# Designing a nanobody against a TetR-family regulator

A tryptophan lies on a helical face of a TetR-family transcriptional regulator from Thiohalorhabdus denitrificans, among acidic side chains, threonines and small hydrophobic residues. That face is the target for our binder, a nanobody. Every structure and outcome here is computed, with no measurements involved.

Target sequence: MGRLSSAREELITTAADELWQGSYGSVGVGALCSAAGVKRGSFYYFFDSKDDLVLAALEHSWERMQAQFERVLGDESVPPLQRLPRFFDAVAEMHDRVRQESGHVPGCPFGNLSVELGNFHDPIRERVADIFRRATAHFAGLLRAAHAAGEIPLESPEEAERRAEQIFGAMQGAQVLAKTHADPDAIRRMAPVAVAIARGDAES

Starting nanobody: QVQLQESGGGLVQAGGSLRLSCAVSGINIFNYRMYWYRQAPGKQRELVAIIGMMGDTIYADSAKGRFTISRDNTKNTVYLQMDNLKPEDTAVYYCNARNLSGDYWGQGTQVTVSS

This is the structural model for those sequences.
Amino acid sequence: MGRLSSAREELITTAADELWQGSYGSVGVGALCSAAGVKRGSFYYFFDSKDDLVLAALEHSWERMQAQFERVLGDESVPPLQRLPRFFDAVAEMHDRVRQESGHVPGCPFGNLSVELGNFHDPIRERVADIFRRATAHFAGLLRAAHAAGEIPLESPEEAERRAEQIFGAMQGAQVLAKTHADPDAIRRMAPVAVAIARGDAES
Amino acid sequence: QVQLQESGGGLVQAGGSLRLSCAVSGINIFNYRMYWYRQAPGKQRELVAIIGMMGDTIYADSAKGRFTISRDNTKNTVYLQMDNLKPEDTAVYYCNARNLSGDYWGQGTQVTVSS
Repeated sequence: MGRLSSAREELITTAADELWQGSYGSVGVGALCSAAGVKRGSFYYFFDSKDDLVLAALEHSWERMQAQFERVLGDESVPPLQRLPRFFDAVAEMHDRVRQESGHVPGCPFGNLSVELGNFHDPIRERVADIFRRATAHFAGLLRAAHAAGEIPLESPEEAERRAEQIFGAMQGAQVLAKTHADPDAIRRMAPVAVAIARGDAES
Repeated sequence: QVQLQESGGGLVQAGGSLRLSCAVSGINIFNYRMYWYRQAPGKQRELVAIIGMMGDTIYADSAKGRFTISRDNTKNTVYLQMDNLKPEDTAVYYCNARNLSGDYWGQGTQVTVSS
């Protein structure tokens, strides 16, 4: 009863952990089952394939990341535009802790997976694209709040979305640099650029 | 050489609390999912709690609301805080570290809850 009812959750959380620490290509169904303490027959009871499990694991990982977006970008005790460098700092601080504990900077799990599979695996690519749209929507909401507070000019909803995508791109690029150089400060150094984008300073 | 060493077990009155520790050497627990299992006399070993690499926790129904698993990666140690203990919690408690390439077990620590 309790063992079987938790097996699905054990598979999902194990896959999320292994994708975060490694890659799609480095995990197989047998190895995931062994790591989760789940029999292979139980895997196929819950999931048709490795990909179905990976999709569930991505949603699980997003739920954790969404909470961080809500906590930092939704913090009404801080003026909206100031929340942006705080978000970049929060991401950098997480990478600092991981580097101290492991010696590595892991980067963004969704960005890593996009690079590994983006040209070769449409179901995973499409899910990551949807997750990126959800993340971008948080930045767009922040920009609208900053405009409502008189902190930035904003001529249209489409402009908020475009600047939000630019900010997200800057964050993704900074995480690639942080991972590659083992230097989370690359993320902190991108915060002024993100603020400039929010203000429209990079527009033509 | 990988070693998992449980401690903190003992005799406690029903309603009491214990904190188990699992000190790990030979591996970095950062790269492992950490588990507590228990085995009562004459029963099969059963899962108690899991803490993932990112800190997500899963509890068996018998543990929910009473037990808390935690990890301190800088001390390479995992904990199980057990509150409101009941006689049916009497068992040997085992720490387990698992990932795709390794599966390591401790020797266990006895917890006895008297009525």

Each step makes substitutions in the baseline, the best design so far. Nanobody numbering is sequential rather than antibody-specific.

## Step 1: Positions 30, 58 and 99

Problem: The binder takes asparagine in place of Phe30 and lysine in place of both Ile58 and Asn99. Phe30, in CDR1, rests against the target's Trp20, Gln21, Val98, Glu101 and Ser102. Ile58, in CDR2, meets target Glu9, Glu10 and Thr13, while Asn99, in CDR3, grazes target Glu18 and Ala35. The claim is that this variant binds better. Agree or disagree?

Solution: Disagree; it is predicted to bind far worse, with no reliable placement on the target. Losing two hydrophobic side chains may be responsible, but the three effects cannot be separated.

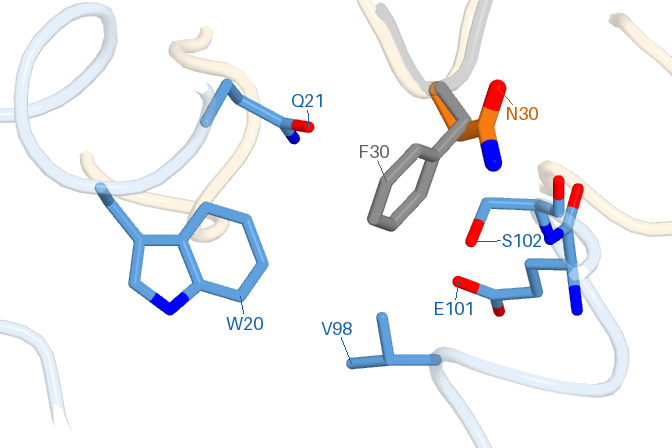
Asparagine in place of Phe30, overlaid on the baseline pose near target Trp20 and Val98, with the old side chain gray, the new orange and target residues blue. Throughout, dashed lines are the polar contacts of just the one model drawn; the text goes by what most predictions agree on, which may be fewer bonds.

## Step 2: Positions 30, 33 and 100

Problem: Now try leucine in place of Phe30, glutamine in place of Arg33 and phenylalanine in place of Leu100. Arg33, in CDR1, hydrogen-bonds to the target's Thr13 and Thr14 and forms a salt bridge with its Asp17. Leu100, in CDR3, nestles among target Glu18, Val27, Ala31 and Leu32. Which way does affinity shift?

Solution: Downward; predicted affinity drops sharply, and the binding geometry is uncertain. Glutamine cannot form the salt bridge, though either other substitution could also contribute.

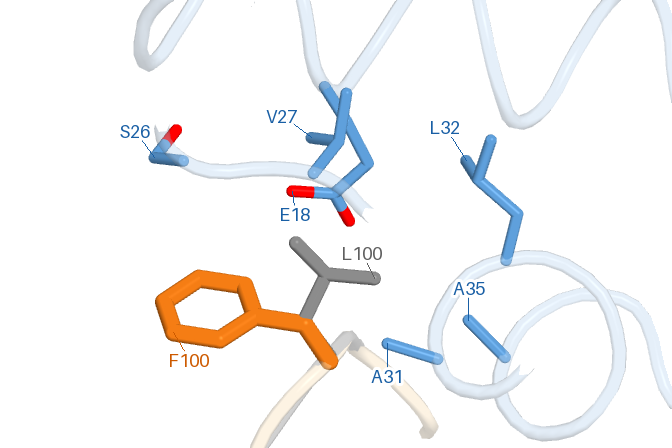
Phenylalanine in place of Leu100, overlaid on the baseline pose near target Val27, Ala31 and Leu32.

## Step 3: Position 58

Problem: Ile58 lies against the target's Glu9, Glu10 and Thr13. How does histidine in its place affect recognition?

Solution: Predicted recognition suffers, and no trustworthy pose emerges. A flat, polar ring perhaps fits the carbon portions of these side chains less well than isoleucine does.

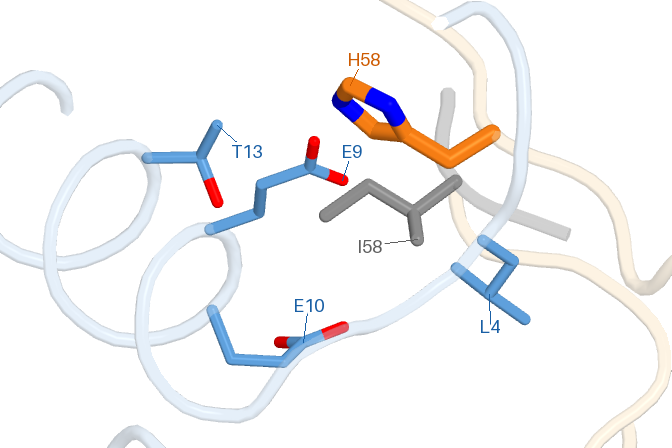
Histidine in place of Ile58, with target Glu9, Glu10 and Thr13.

## Step 4: Position 54

Problem: Met54, in CDR2, touches the target's Trp20 and Arg64, and its backbone hydrogen-bonds to that arginine. Does tyrosine in place of Met54 lose affinity?

Solution: No, it gains predicted affinity and becomes the baseline. Tyr54 contacts target Asp17, Trp20, Gln21 and Val98. Its broad ring plausibly covers enough surface to offset losing target Arg64, along with Phe30's contact with target Trp20.

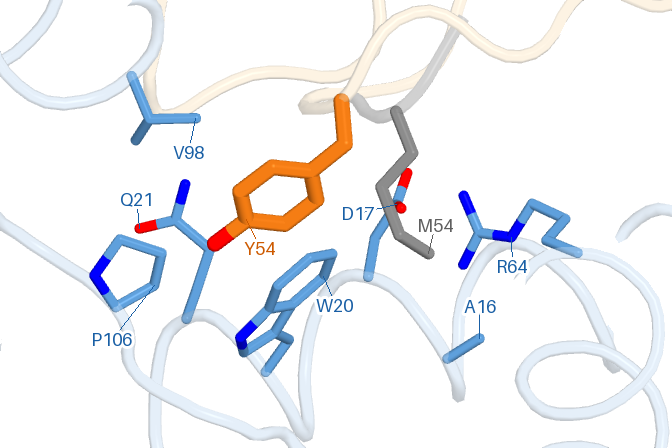
Tyrosine in place of Met54, with target Asp17, Trp20, Gln21 and Arg64.

## Step 5: Position 54

Problem: Is asparagine in place of Tyr54, which leans on the target's Asp17, Trp20, Gln21 and Val98, favourable or unfavourable?

Solution: Strongly unfavourable in the prediction, with no dependable pose. Asparagine is probably too short and polar to cover the tryptophan as methionine and tyrosine do.

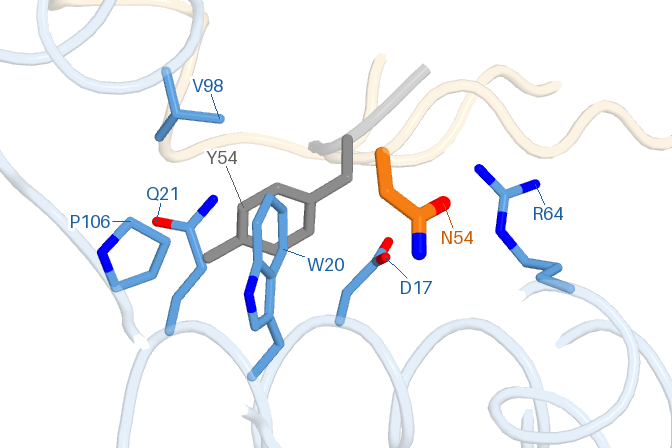
Asparagine in place of Tyr54, with target Trp20, Gln21 and Val98.

## Step 6: Positions 30, 98 and 99

Problem: This variant has tyrosine in place of Phe30, histidine in place of Arg98 and arginine in place of Asn99. Phe30 now touches the target's Val98 and Ser102, with a backbone hydrogen bond to its Gln21. Arg98, in CDR3, meets target Ala35 and hydrogen-bonds to the backbone of target Ala36; Asn99 makes little contact. The claim is that binding improves. Agree or disagree?

Solution: Disagree; modelled binding is much worse. With no credible complex to inspect, the cause is unresolved.

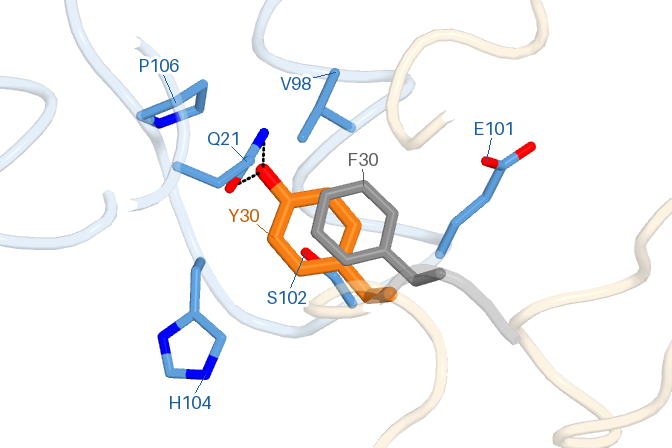
Tyrosine in place of Phe30, with target Val98, Glu101 and Ser102.

## Step 7: Position 31

Problem: Asn31, in CDR1, only brushes the target's Gln21 in this baseline. Predict how phenylalanine in its place shifts affinity.

Solution: Upward; predicted affinity rises, and Phe31 joins the baseline. The ring settles against target Ser102 and His104, probably adding useful packing at an underused position. Tyr54 also gains a hydrogen bond to target Gln21, and the binder's Asp56 is no longer close to the like charge of target Asp17.

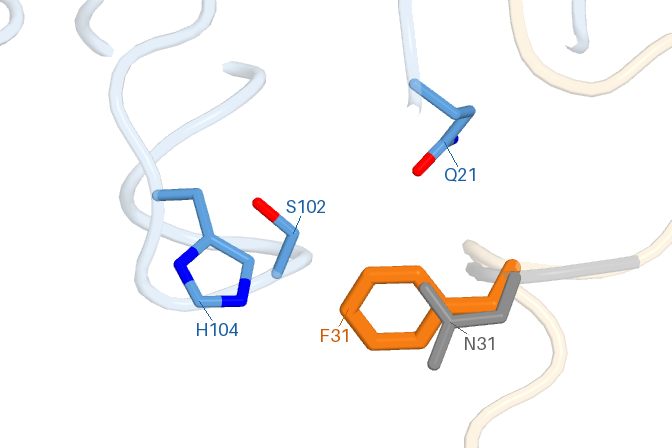
Phenylalanine in place of Asn31, with target Gln21, Ser102 and His104.

## Step 8: Position 33

Problem: Arg33 still bonds to the target's Thr13, Thr14 and Asp17. What does tyrosine in its place do to recognition?

Solution: Recognition is predicted to suffer badly, leaving the pose in doubt. A rigid, neutral ring with one hydroxyl probably cannot reproduce arginine's several polar contacts.

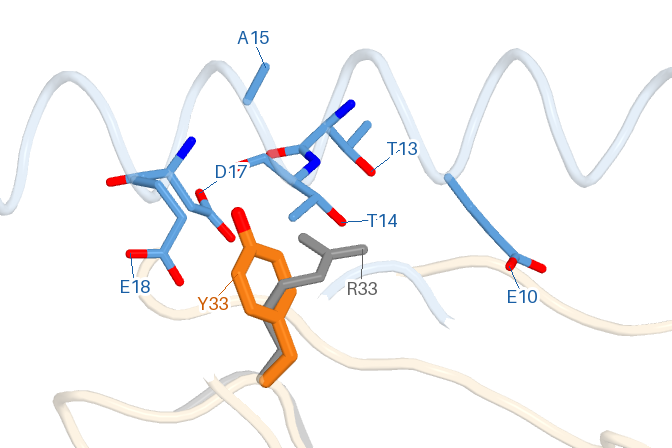
Tyrosine in place of Arg33, overlaid on the baseline pose near target Thr13, Thr14 and Asp17.

## Step 9: Position 30

Problem: Phe30 spans the target's Gln21, Val98, Glu101 and Ser102. Does valine in its place lose affinity?

Solution: Yes, predicted affinity falls. Val30 reaches only target Glu101 and Ser102, and the binder's Asp56 loses its hydrogen bond to target His60. Hydrophobicity alone seems insufficient without the ring's reach.

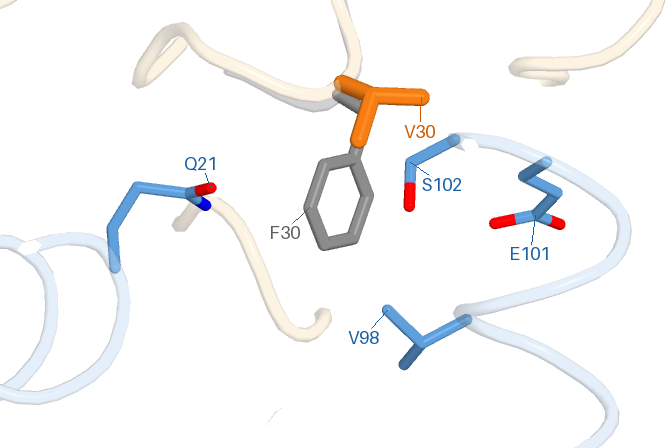
Valine in place of Phe30, with target Gln21, Val98, Glu101 and Ser102.

## Step 10: Positions 30, 31 and 54

Problem: Consider leucine in place of Phe30, isoleucine in place of Phe31 and phenylalanine in place of Tyr54. The two original phenylalanines flank the target's Ser102, while Tyr54 touches target Asp17 and Trp20 and hydrogen-bonds to target Gln21. Is this favourable or unfavourable?

Solution: Very unfavourable, by prediction, and the nanobody finds no convincing placement. Each substitution looks conservative, but together they remove two rings and a hydroxyl, which may erode the fit.

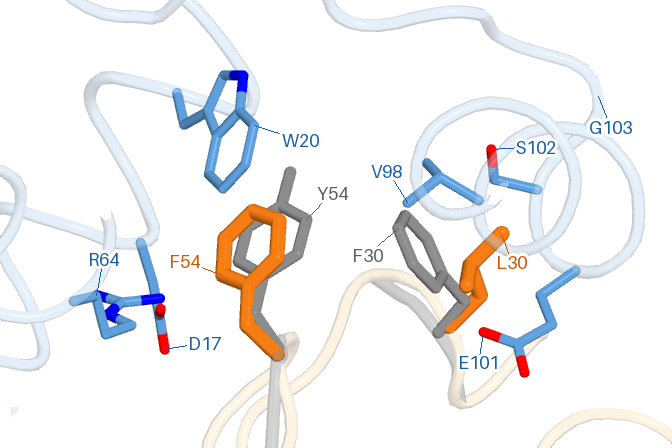
Phenylalanine in place of Tyr54 and leucine in place of Phe30, overlaid on the baseline pose near target Trp20, Val98 and Ser102.

## Step 11: Position 33

Problem: Lysine in place of Arg33 keeps a positive charge at the position facing the target's Thr13, Thr14 and Asp17. The claim is that it binds better. Agree or disagree?

Solution: Disagree; computed binding is far worse, without a reliable pose. Charge alone appears inadequate. Arginine's flat guanidinium group can donate hydrogen bonds across a wider span than lysine's single amine.

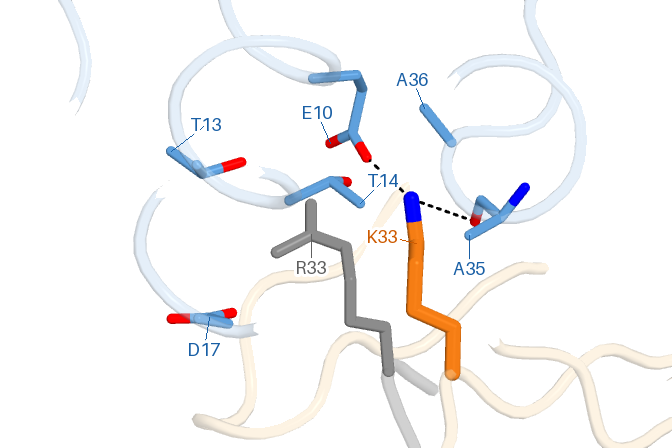
Lysine in place of Arg33, with target Thr13, Thr14 and Asp17.

## Step 12: Positions 54, 99 and 100

Problem: Take arginine in place of Tyr54, glycine in place of Asn99 and glutamine in place of Leu100. Tyr54 lies against the target's Trp20, Asn99 skims its Glu18 and Ala35, and Leu100 contacts its Glu18, Val27, Ala31 and Leu32. Which way does affinity move?

Solution: Steeply downward in the model, with no settled pose. More polar side chains on two greasy patches may be the cause, although glycine could also loosen CDR3.

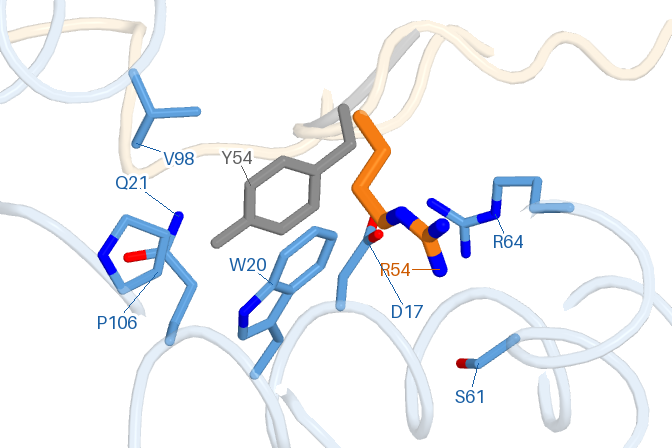
Arginine in place of Tyr54, overlaid on the baseline pose near target Asp17, Trp20 and Arg64.

## Step 13: Positions 35, 54 and 99

Problem: Here we have glutamate in place of Tyr35, methionine in place of Tyr54 and serine in place of Asn99. Tyr35, in CDR1, hydrogen-bonds to the backbone of the target's Ala35. Tyr54 contacts target Asp17, Trp20 and Gln21, and Asn99 remains marginal. What happens to recognition?

Solution: Predicted recognition improves, and all three substitutions enter the baseline. Met54 returns to target Trp20 and Arg64. Glu35 just grazes target Arg3 and Ala36, and Ser99 stays peripheral.

Elsewhere, the binder's framework Tyr37 gains a hydrogen bond to target Arg3. Asp56 picks up target Thr13 but again approaches target Asp17, while Arg33 loses its salt bridge and some contact with that threonine. These mixed changes do not clearly explain the gain, and no single substitution can take credit.

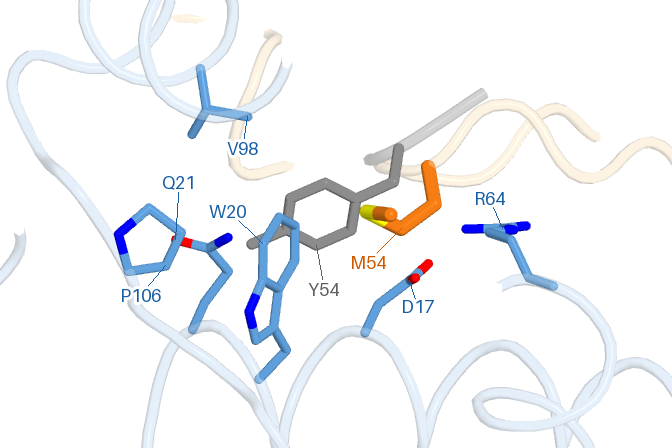
Methionine in place of Tyr54, with target Trp20, Gln21 and Arg64.

## Step 14: Positions 31, 58 and 100

Problem: Try methionine in place of Phe31, valine in place of Ile58 and asparagine in place of Leu100. Phe31 touches the target's Ser102 and His104, Ile58 its Glu9 and Glu10, and Leu100 its Glu18, Ala31, Leu32 and Ala35. Is affinity lost?

Solution: Yes, the predicted loss is large, and the pose is unreliable. Packing may weaken at all three places, in unknown shares.

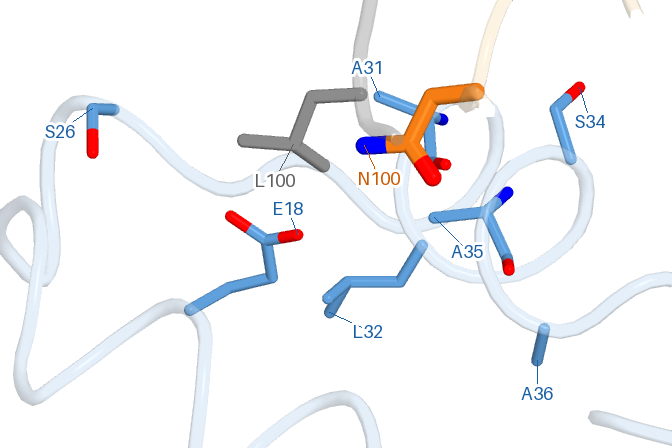
Asparagine in place of Leu100, overlaid on the baseline pose near target Ala31, Leu32 and Ala35.

## Step 15: Positions 31, 33 and 56

Problem: This variant has leucine in place of Phe31, lysine in place of Arg33 and histidine in place of Asp56. Phe31 meets the target's Ser102 and His104, and Arg33 hydrogen-bonds to its Thr13 and Thr14. Asp56, in CDR2, hydrogen-bonds to target His60 and forms a salt bridge with target Arg64. Favourable or unfavourable?

Solution: Predicted to be highly unfavourable, with no believable placement. Lysine at 33 is damaging alone in step 11 and may suffice here; losing the ring and the salt bridge could add to it.

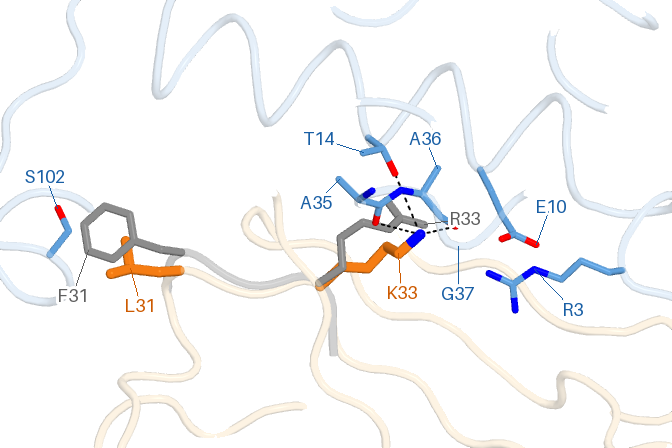
Lysine in place of Arg33 and leucine in place of Phe31, with target Thr14 and Ser102.

## What this target wants

The best design comes from step 13. It differs from the start by Phe31, Glu35 and Ser99, and is predicted to bind far better, with a confidently modelled interface.

Final nanobody: QVQLQESGGGLVQAGGSLRLSCAVSGINIFFYRMEWYRQAPGKQRELVAIIGMMGDTIYADSAKGRFTISRDNTKNTVYLQMDNLKPEDTAVYYCNARSLSGDYWGQGTQVTVSS

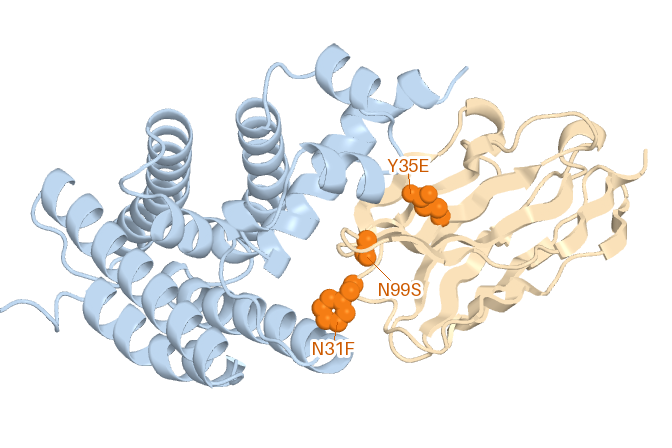
The final complex, with the target pale blue, the binder pale orange and side chains that differ from the start as orange spheres.

The predictions favour aromatic rings at binder positions 30 and 31, specifically phenylalanines covering the target's Val98, Ser102 and His104. They favour arginine at 33 against target Thr13 and Thr14, a large, mostly nonpolar side chain at 54 against target Trp20, and isoleucine at 58 against target Glu9 and Glu10. The binder's Asp56 pairs with target Arg64, and its Leu100 covers target Ala31 and Leu32, though neither is tested alone. Glu35 and Ser99 are supported only together with Met54.

The predictions argue against shrinking Phe30, putting asparagine at 54 or histidine at 58, and replacing Arg33, even with another positive charge.